# Fitting a nanobody to lumazine synthase

A surface that mixes acidic and greasy side chains poses an awkward problem. Its hydrophobic patches are best hidden from water, but its carboxylates are costly to bury unless they get hydrogen bonds or a positive charge in return. This largely helical site on 6,7-dimethyl-8-ribityllumazine synthase from Bacteroidales, an enzyme of riboflavin biosynthesis, puts the two side by side.

Target sequence: MSTHTFFKESTTTPDASNMRFGLVVAEWNSHITDVLLDQAVCALLSAGAKKENIIIKRVPGSFELIFGCSELARYKGVDGIIAIGSVIRGDTPHFDYICNGVTQELARQNSTGEVPIIYGLLTTENEHQAIERIDGTVGRKGEEFAMTAIKMIDFSWSLKK

Starting nanobody: QVQLVESGGGLVQAGGSLRLSCAASRSLGIGFKMGWYRQAPGKQRELVADILSSGIADYADSVKGRFTIARDNAKNTAYLQMNSLKPEDTAVYYCNARNGLDPSLNLWGQGTQVTVSS

Folding the sequences together gives this model.
């Protein structure tokens, strides 16, 4: 297939130049979340997003993504939000409580809010699994989160015609 | 074998400006932080500023508004513009390049003296 096969993907990839993005980033496991953040911002800029339309707020850990996303949706004029975090299972049930709580509340915020929130929480059994999802071995998740955000904003905008 | 080449230090009067430069000998890629730490006599080494390949930068409170960090990924180079310099900015400034995913990619320059006279 020629590069024209990607033309459909390019024409279905919305122009991000007028979109406003909020990124809420957990500081816990920052060696992972900084890579996710860097990938996401690079991908947004490559899609035409303007630097001044990308607002980044850091929160201590993945549980605080819940409050960060809710407040960012209410106080900042953003069209979509990416929640970025990494939770690695330890030797207590803390992993399960955090992962379940954040996942459920981000899902609920999506079903009741007007600003799409992209689920950028890595939940892995160990650090190696998290690295594989950002170093290209399994994927480059930060880039995927960015593309999903663009598509969800476009989806939202298409319904408001 | 990755080397960091630092330049730009020196002696300057209070209120003056200096620009530090740090070039990596090879591409460092996405996820690498580049930046500066400084160490004044009798004090611990402290972060001054760092920057991701996307342009996201962080600054120590003591330099916010006076220093600006920038990065040219094509040249693998970071720049620290230091304006409104004060005598308390006097220190050895160390370029650092690191990727938290690979500890062997934590590189330090030899240090550049910055002296701010009153």
């Amino acid at each position: 297939m020629s590069t024209h096969t990607f033309f459909k993907e390019s024409t279905t990839t919305p122009d991000a130049s007028n979109m406003r993005f909020g990124l809420v980033v957990a500081e816990w496991n920052s060696h992972i979340t900084d890579v996710l953040l860097d990938q996401a911002v690079c991908a947004l800029l490559s899609a035409g997003a303007k630097k001044e339309n990308i607002i980044i707020k850091r929160v201590p850990g993945s549980f605080e993504l819940i409050f960060g996303c809710s407040e960012l949706a209410r106080y900042k004029g953003v069209d979509g939000i990416i929640a970025i975090g990494s939770v690695i299972r330890g030797d207590t049930p803390h992993f399960d409580y955090i992962c379940n709580g954040v996942t459920q509340e981000l899902a609920r915020q999506n079903s009741t809010g007007e600003v799409p929130i992209i689920y950028g929480l890595l939940t892995t059994e160990n650090e190696h699994q998290a690295i594989e999802r950002i170093d290209g071995t399994v994927g480059r998740k930060g880039e995927e989160f960015a593309m999903t955000a663009i598509k969800m904003i476009d989806f939202s905008w298409s319904l408001k015609k | 074998q990755v080397q960091l080449v630092e330049s730009g230090g020196g002696l300057v009067q209070a209120g003056g400006s200096l620009r530090l430069s740090c070039a990596a000998s090879r591409s460092l890629g996405i996820g690498f932080k580049m930046g500066w730490y400084r160490q004044a006599p009798g004090k611990q080494r402290e972060l001054v500023a760092d920057i991701l390949s996307s342009g996201i930068a962080d600054y120590a409170d003591s330099v916010k508004g006076r220093f600006t960090i920038a990065r040219d990924n094509a040249k693998n180079t970071a720049y620290l513009q230091m304006n409104s310099l004060k005598p308390e900015d006097t220190a050895v400034y160390y370029c650092n390049a690191r990727n938290g995913l690979d500890p062997s990619l934590n590189l330090w320059g030899q240090g550049t003296q910055v002296t701010v006279s009153s």

Residues are numbered sequentially along each chain, not by an antibody scheme. All structures and outcomes here were computed, and none was confirmed by experiment.

At the start, the binder's CDR1 and CDR2 loops gathered around target Asp38, while CDR3 reached a nearby hydrophobic patch. Each round made one mutation in the best design so far.

## Round 1: G31L

The takeaway for G31L was that predicted binding deteriorated. In CDR1, Gly31 had hydrogen-bonded through its backbone to target Asp38. Leucine lost that bond and only grazed target Asp38 and Gln39, while binder Ile30 let go of Gln39. New packing elsewhere did not compensate. Glycine's lack of a side chain probably let the loop approach closely.

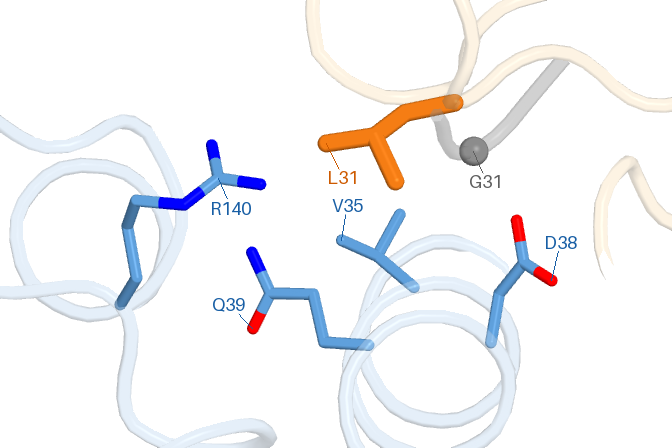
G31L beside target Val35, Asp38, Gln39 and Arg140, with the old side chain gray, the new one orange and target residues blue. In every panel, a dashed line is a polar contact in that particular model; the text goes by what most predictions agree on, which may be fewer bonds.

## Round 2: K33I

Computed against the best design so far, K33I was strongly negative for binding. Lys33 in CDR1 had formed a salt bridge with target Asp34, whereas the shorter, uncharged isoleucine found no stable partner. Binder Ile30 and Gly31 also lost their contacts, suggesting that the disturbance spread along the loop.

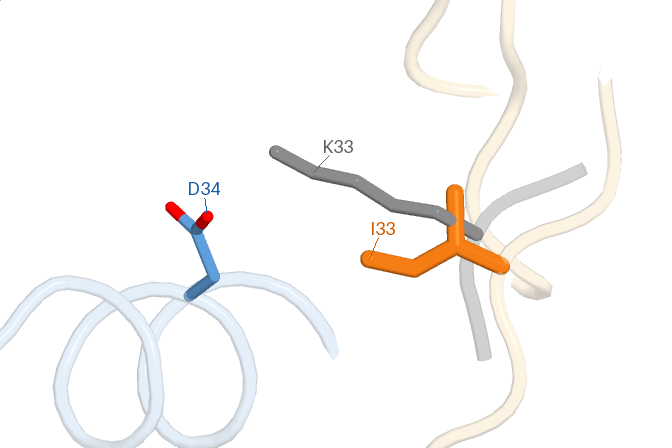
K33I beside target Asp34.

## Round 3: L101I

Modeling suggested that the binder roughly retained its affinity with L101I. Leu101 in CDR3 had rested against target Val35, Ile131 and Ile134. Isoleucine kept Val35 and Ile134 and traded Ile131 for Asp135. The patch seemed to accept either hydrophobic shape, and leucine stayed.

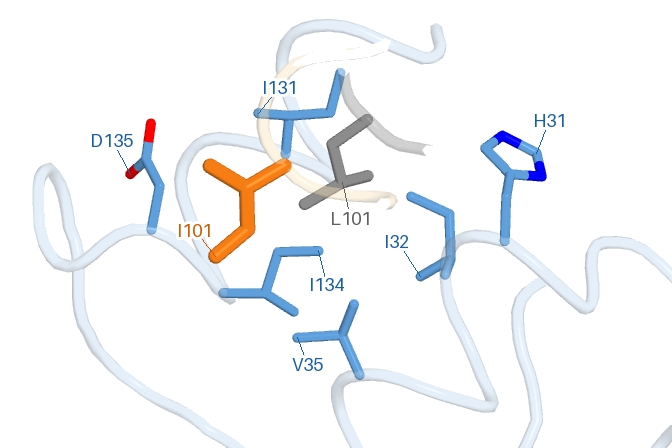
L101I among target Val35, Ile131, Ile134 and Asp135.

## Round 4: S54K

The predicted binding verdict for S54K was much worse. In CDR2, Ser54 had hydrogen-bonded to target Asp38 through both backbone and side chain, nestling against it and Val41. With lysine, no reliable binding pose emerged. A positive charge might seem suited to an aspartate, but lysine probably could not reproduce serine's close fit.

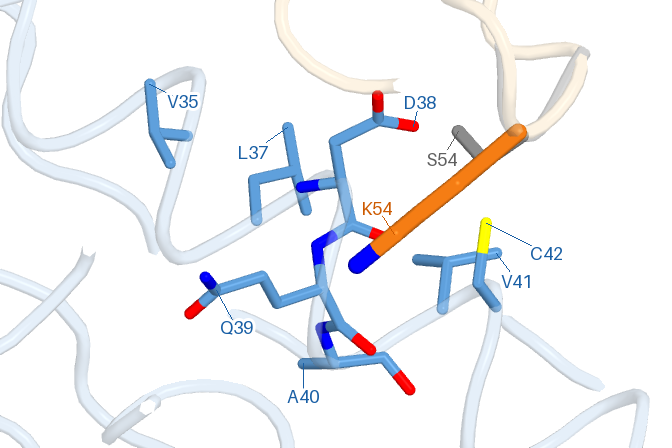
S54K laid onto the earlier design's pose, near target Leu37, Asp38, Val41 and Cys42.

## Round 5: S53D

The S53D variant's predicted affinity sank below that of the best design so far. Binder Ser53 had also offered backbone and side-chain hydrogen bonds to target Asp38. Aspartate instead put a negative charge beside that carboxylate, making repulsion a likely cause. Binder Ile30 and Gly31 lost their hold on Asp38 too.

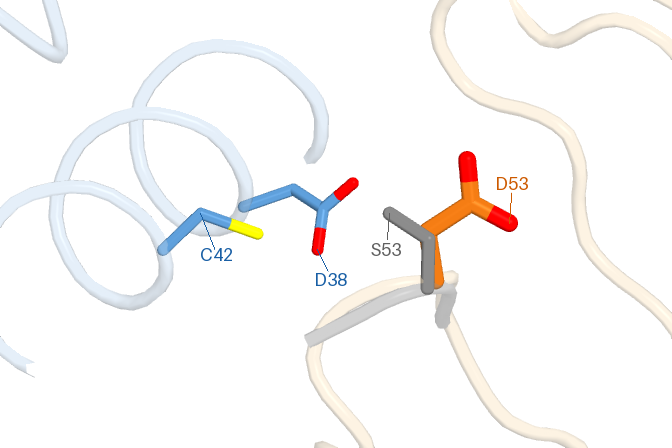
S53D beside target Asp38 and Cys42.

## Round 6: S54I

S54I left the nanobody a far weaker binder in the prediction. Where serine had bonded to target Asp38 and touched Val41, the variant could not be placed with confidence. Isoleucine might suit a valine neighbor, but it adds bulk and removes the hydroxyl, and either change could have spoiled the fit.

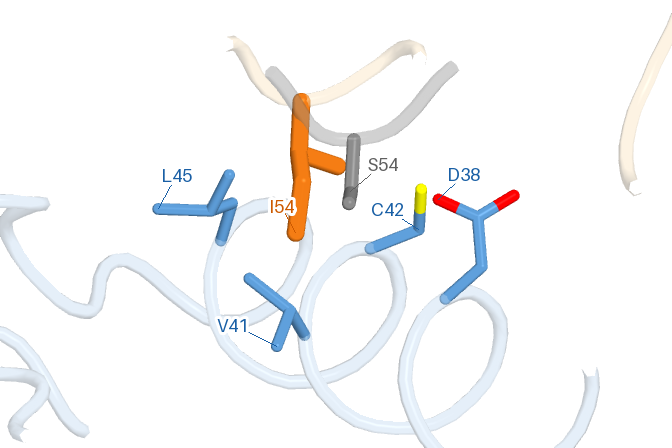
S54I near target Asp38, Val41, Cys42 and Leu45.

## Round 7: G31V

For G31V, the takeaway was a decline in modeled binding. Valine gave up glycine's backbone bond to target Asp38 and made no lasting contact of its own. Binder Ile30 came away from target Asp38 and Gln39, although binder Phe32 picked up target Val35. As with leucine, a side chain here appeared to unseat CDR1.

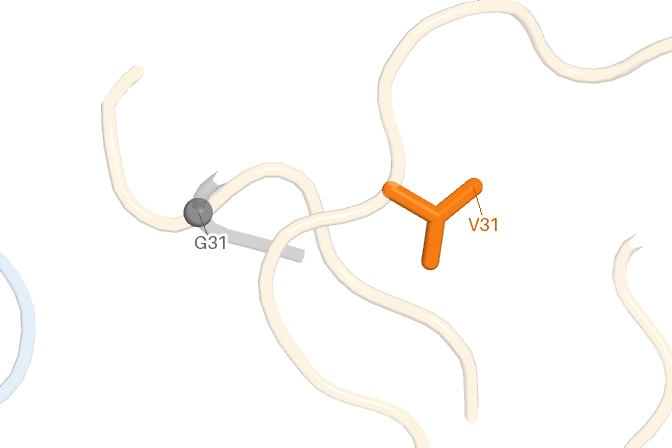
G31V with the old binder laid onto the new pose and no target residue near enough to draw.

## Round 8: G100P

Set against the best design so far, G100P came out about flat for computed binding. Gly100 in CDR3 had only brushed target His31. Proline's ring settled against it, while binder Ile30 lost contact with target Asp38. The changes may have offset each other, and the starting design remained in place.

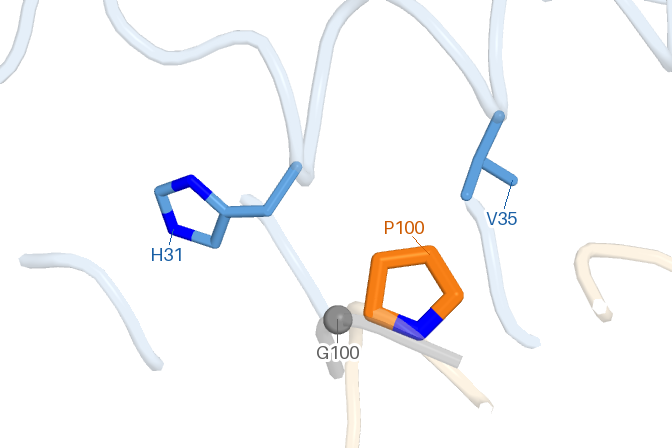
G100P beside target His31 and Val35.

## Round 9: I30G

Modeling suggested that I30G cost the binder affinity. Ile30 in CDR1 had leaned on target Asp38 and Gln39, and glycine had no side chain to do the same. Binder Gly31's backbone bond to Asp38 disappeared as well, perhaps because the loop had become more flexible.

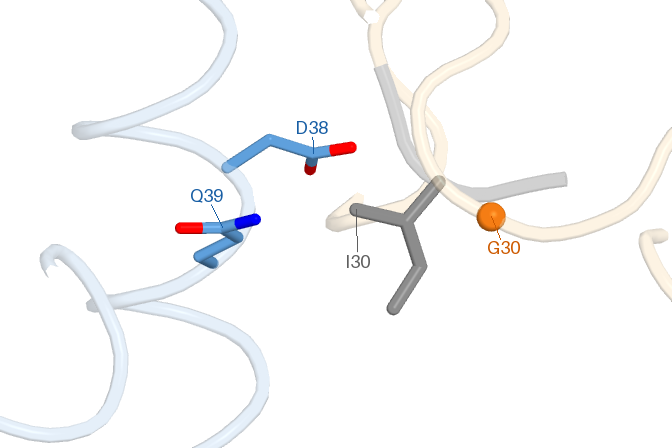
I30G beside target Asp38 and Gln39.

## Round 10: G100R

The verdict on G100R was improved predicted binding. Where glycine had hardly reached target His31, arginine lay against it, hydrogen-bonded to target Ser30 and formed a salt bridge with target Asp34. Since proline had contacted His31 without benefit, arginine's long reach and charged tip probably made the difference.

CDR1 rearranged too. Ile30 moved from target Asp38 and Gln39 to Asp135 and Arg140, and binder Gly31 lost its backbone bond, so those earlier contacts were not indispensable. G100R was carried forward.

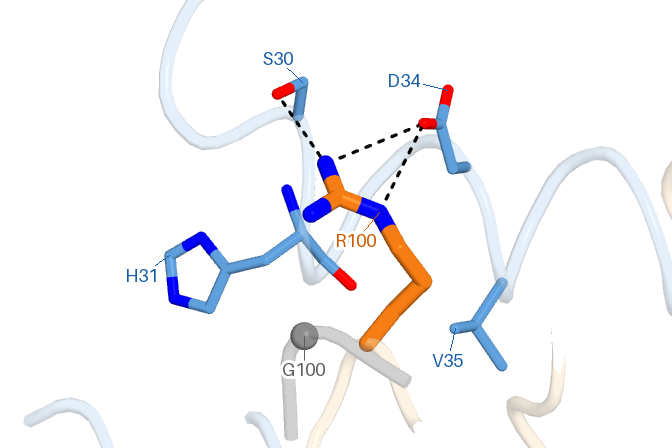
G100R among target Ser30, His31, Asp34 and Val35.

## Round 11: L52I

The L52I variant's expected affinity fell far below that of the best design so far. Leu52 in CDR2 had pressed against target Asp38, but isoleucine yielded no dependable pose, leaving no contacts to explain the drop. One possibility is that branching next to the backbone crowded the loop.

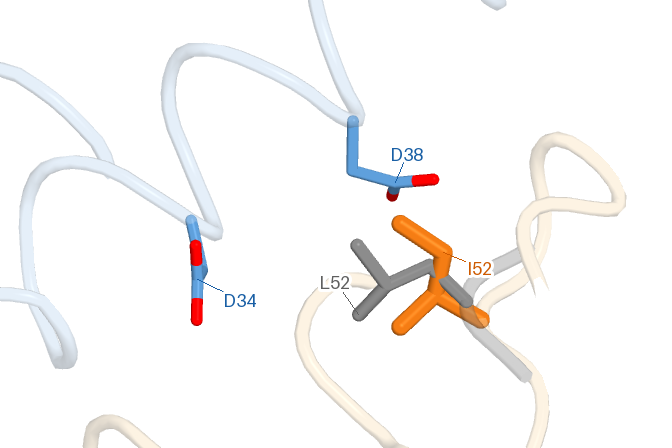
L52I beside target Asp34 and Asp38.

## Round 12: L52W

L52W made the nanobody a stronger predicted binder. Leucine had covered only target Asp38, while tryptophan spread across Asp34, Val35 and Asp38. Binder Lys33 lost its salt bridge to target Asp34, and binder Ser53 its side-chain bond to Asp38, but the broad ring's packing against the helix apparently outweighed both. L52W joined G100R in the best design so far.

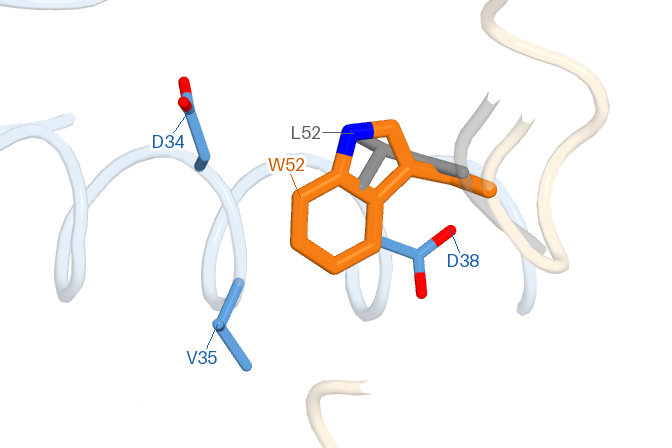
L52W beside target Asp34, Val35 and Asp38.

## Round 13: S54D

The takeaway for S54D was a sharp deterioration in predicted binding. Serine's hydrogen bonds to target Asp38 and its contact with Val41 gave way to an uncertain pose. Aspartate may have repelled Asp38, but charge could not explain the lysine and isoleucine results. Losing a small hydrogen-bond donor was the likelier common thread.

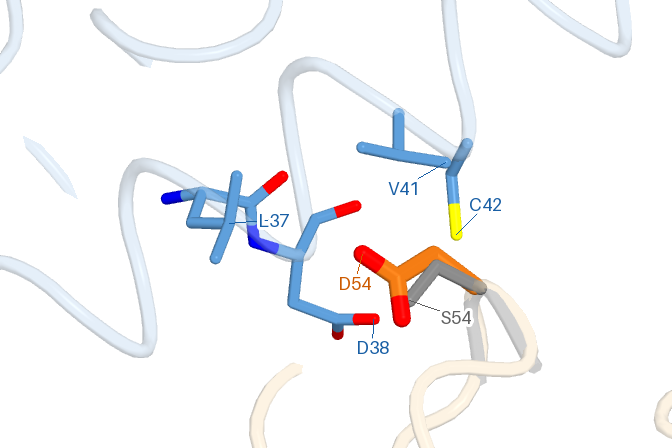
S54D laid onto the earlier design's pose, near target Leu37, Asp38, Val41 and Cys42.

## Round 14: W52T

Compared with the best design so far, W52T was heavily negative for computed binding. Threonine touched and hydrogen-bonded to target Asp38 but surrendered tryptophan's coverage of Asp34 and Val35. Binder Ser53 and Ser54 lost their backbone bonds to Asp38, and the binder's Ile56 parted from the target's Ile56. Binder Arg100 gained contact with target Val35 and a salt bridge to Asp38, which did not make up for what looked like a displaced CDR2.

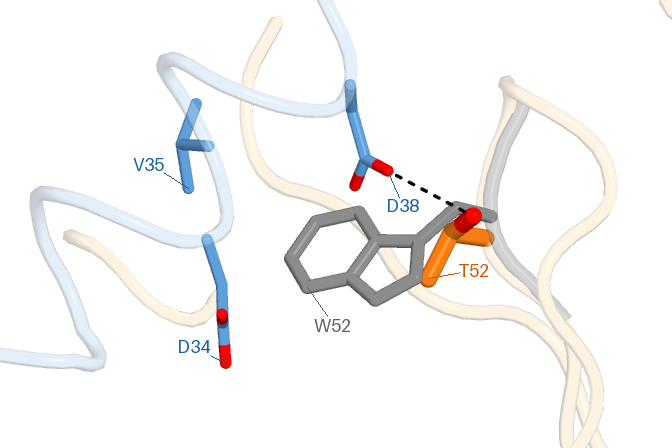
W52T beside target Asp34, Val35 and Asp38.

## Round 15: S54P

Modeling suggested a large loss of affinity upon S54P, and no trustworthy pose was found. Proline has neither a hydroxyl nor a backbone NH, so it could donate neither of serine's hydrogen bonds to target Asp38. Its rigid ring may also have distorted CDR2. Serine stayed.

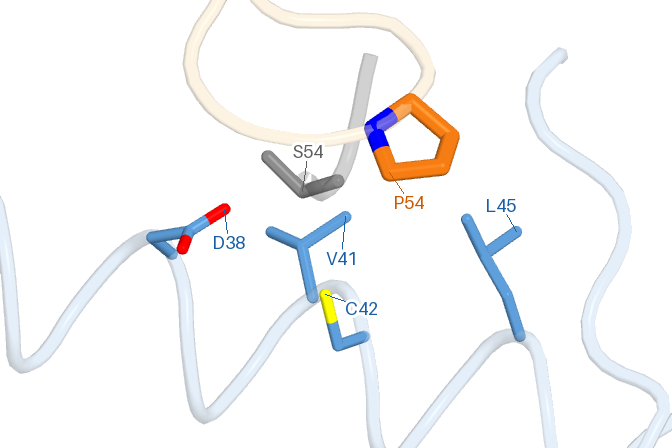
S54P laid onto the earlier design's pose, near target Asp38, Val41, Cys42 and Leu45.

## What this target wants from a binder

The best design overall combined G100R and L52W. It was predicted to bind far better than the start, with a confidently modeled interface.

Final nanobody: QVQLVESGGGLVQAGGSLRLSCAASRSLGIGFKMGWYRQAPGKQRELVADIWSSGIADYADSVKGRFTIARDNAKNTAYLQMNSLKPEDTAVYYCNARNRLDPSLNLWGQGTQVTVSS

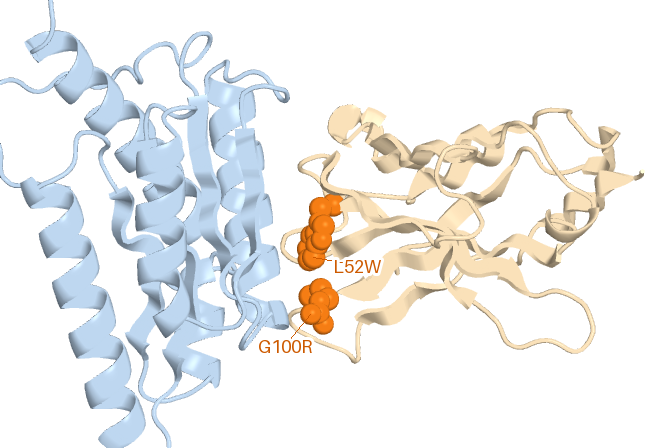
The whole final complex, with the target pale blue, the binder pale orange and the side chains changed by L52W and G100R as orange spheres.

The predictions favor a CDR2 built around target Asp38. Binder position 52 did best with tryptophan's broad aromatic face and poorly with the beta-branched isoleucine and threonine. Positions 53 and 54 appear suited to small hydrogen-bond donors, especially Ser54, where every replacement tried was far worse. Binder Ile56 added hydrophobic contact with target Leu37 and Ile56, though it was never varied.

In CDR3, the predictions favor arginine at 100, reaching target Ser30, His31 and Asp34, and either leucine or isoleucine at 101 against target Val35 and Ile134. In CDR1, Ile30, Gly31 and Lys33 each beat their replacements, although those comparisons came before the loop's contacts shifted. The changes to avoid, by these models, are bulk at 31, stripping the side chain from 30, swapping the charge at 33 for a hydrophobe, and placing another carboxylate beside target Asp38.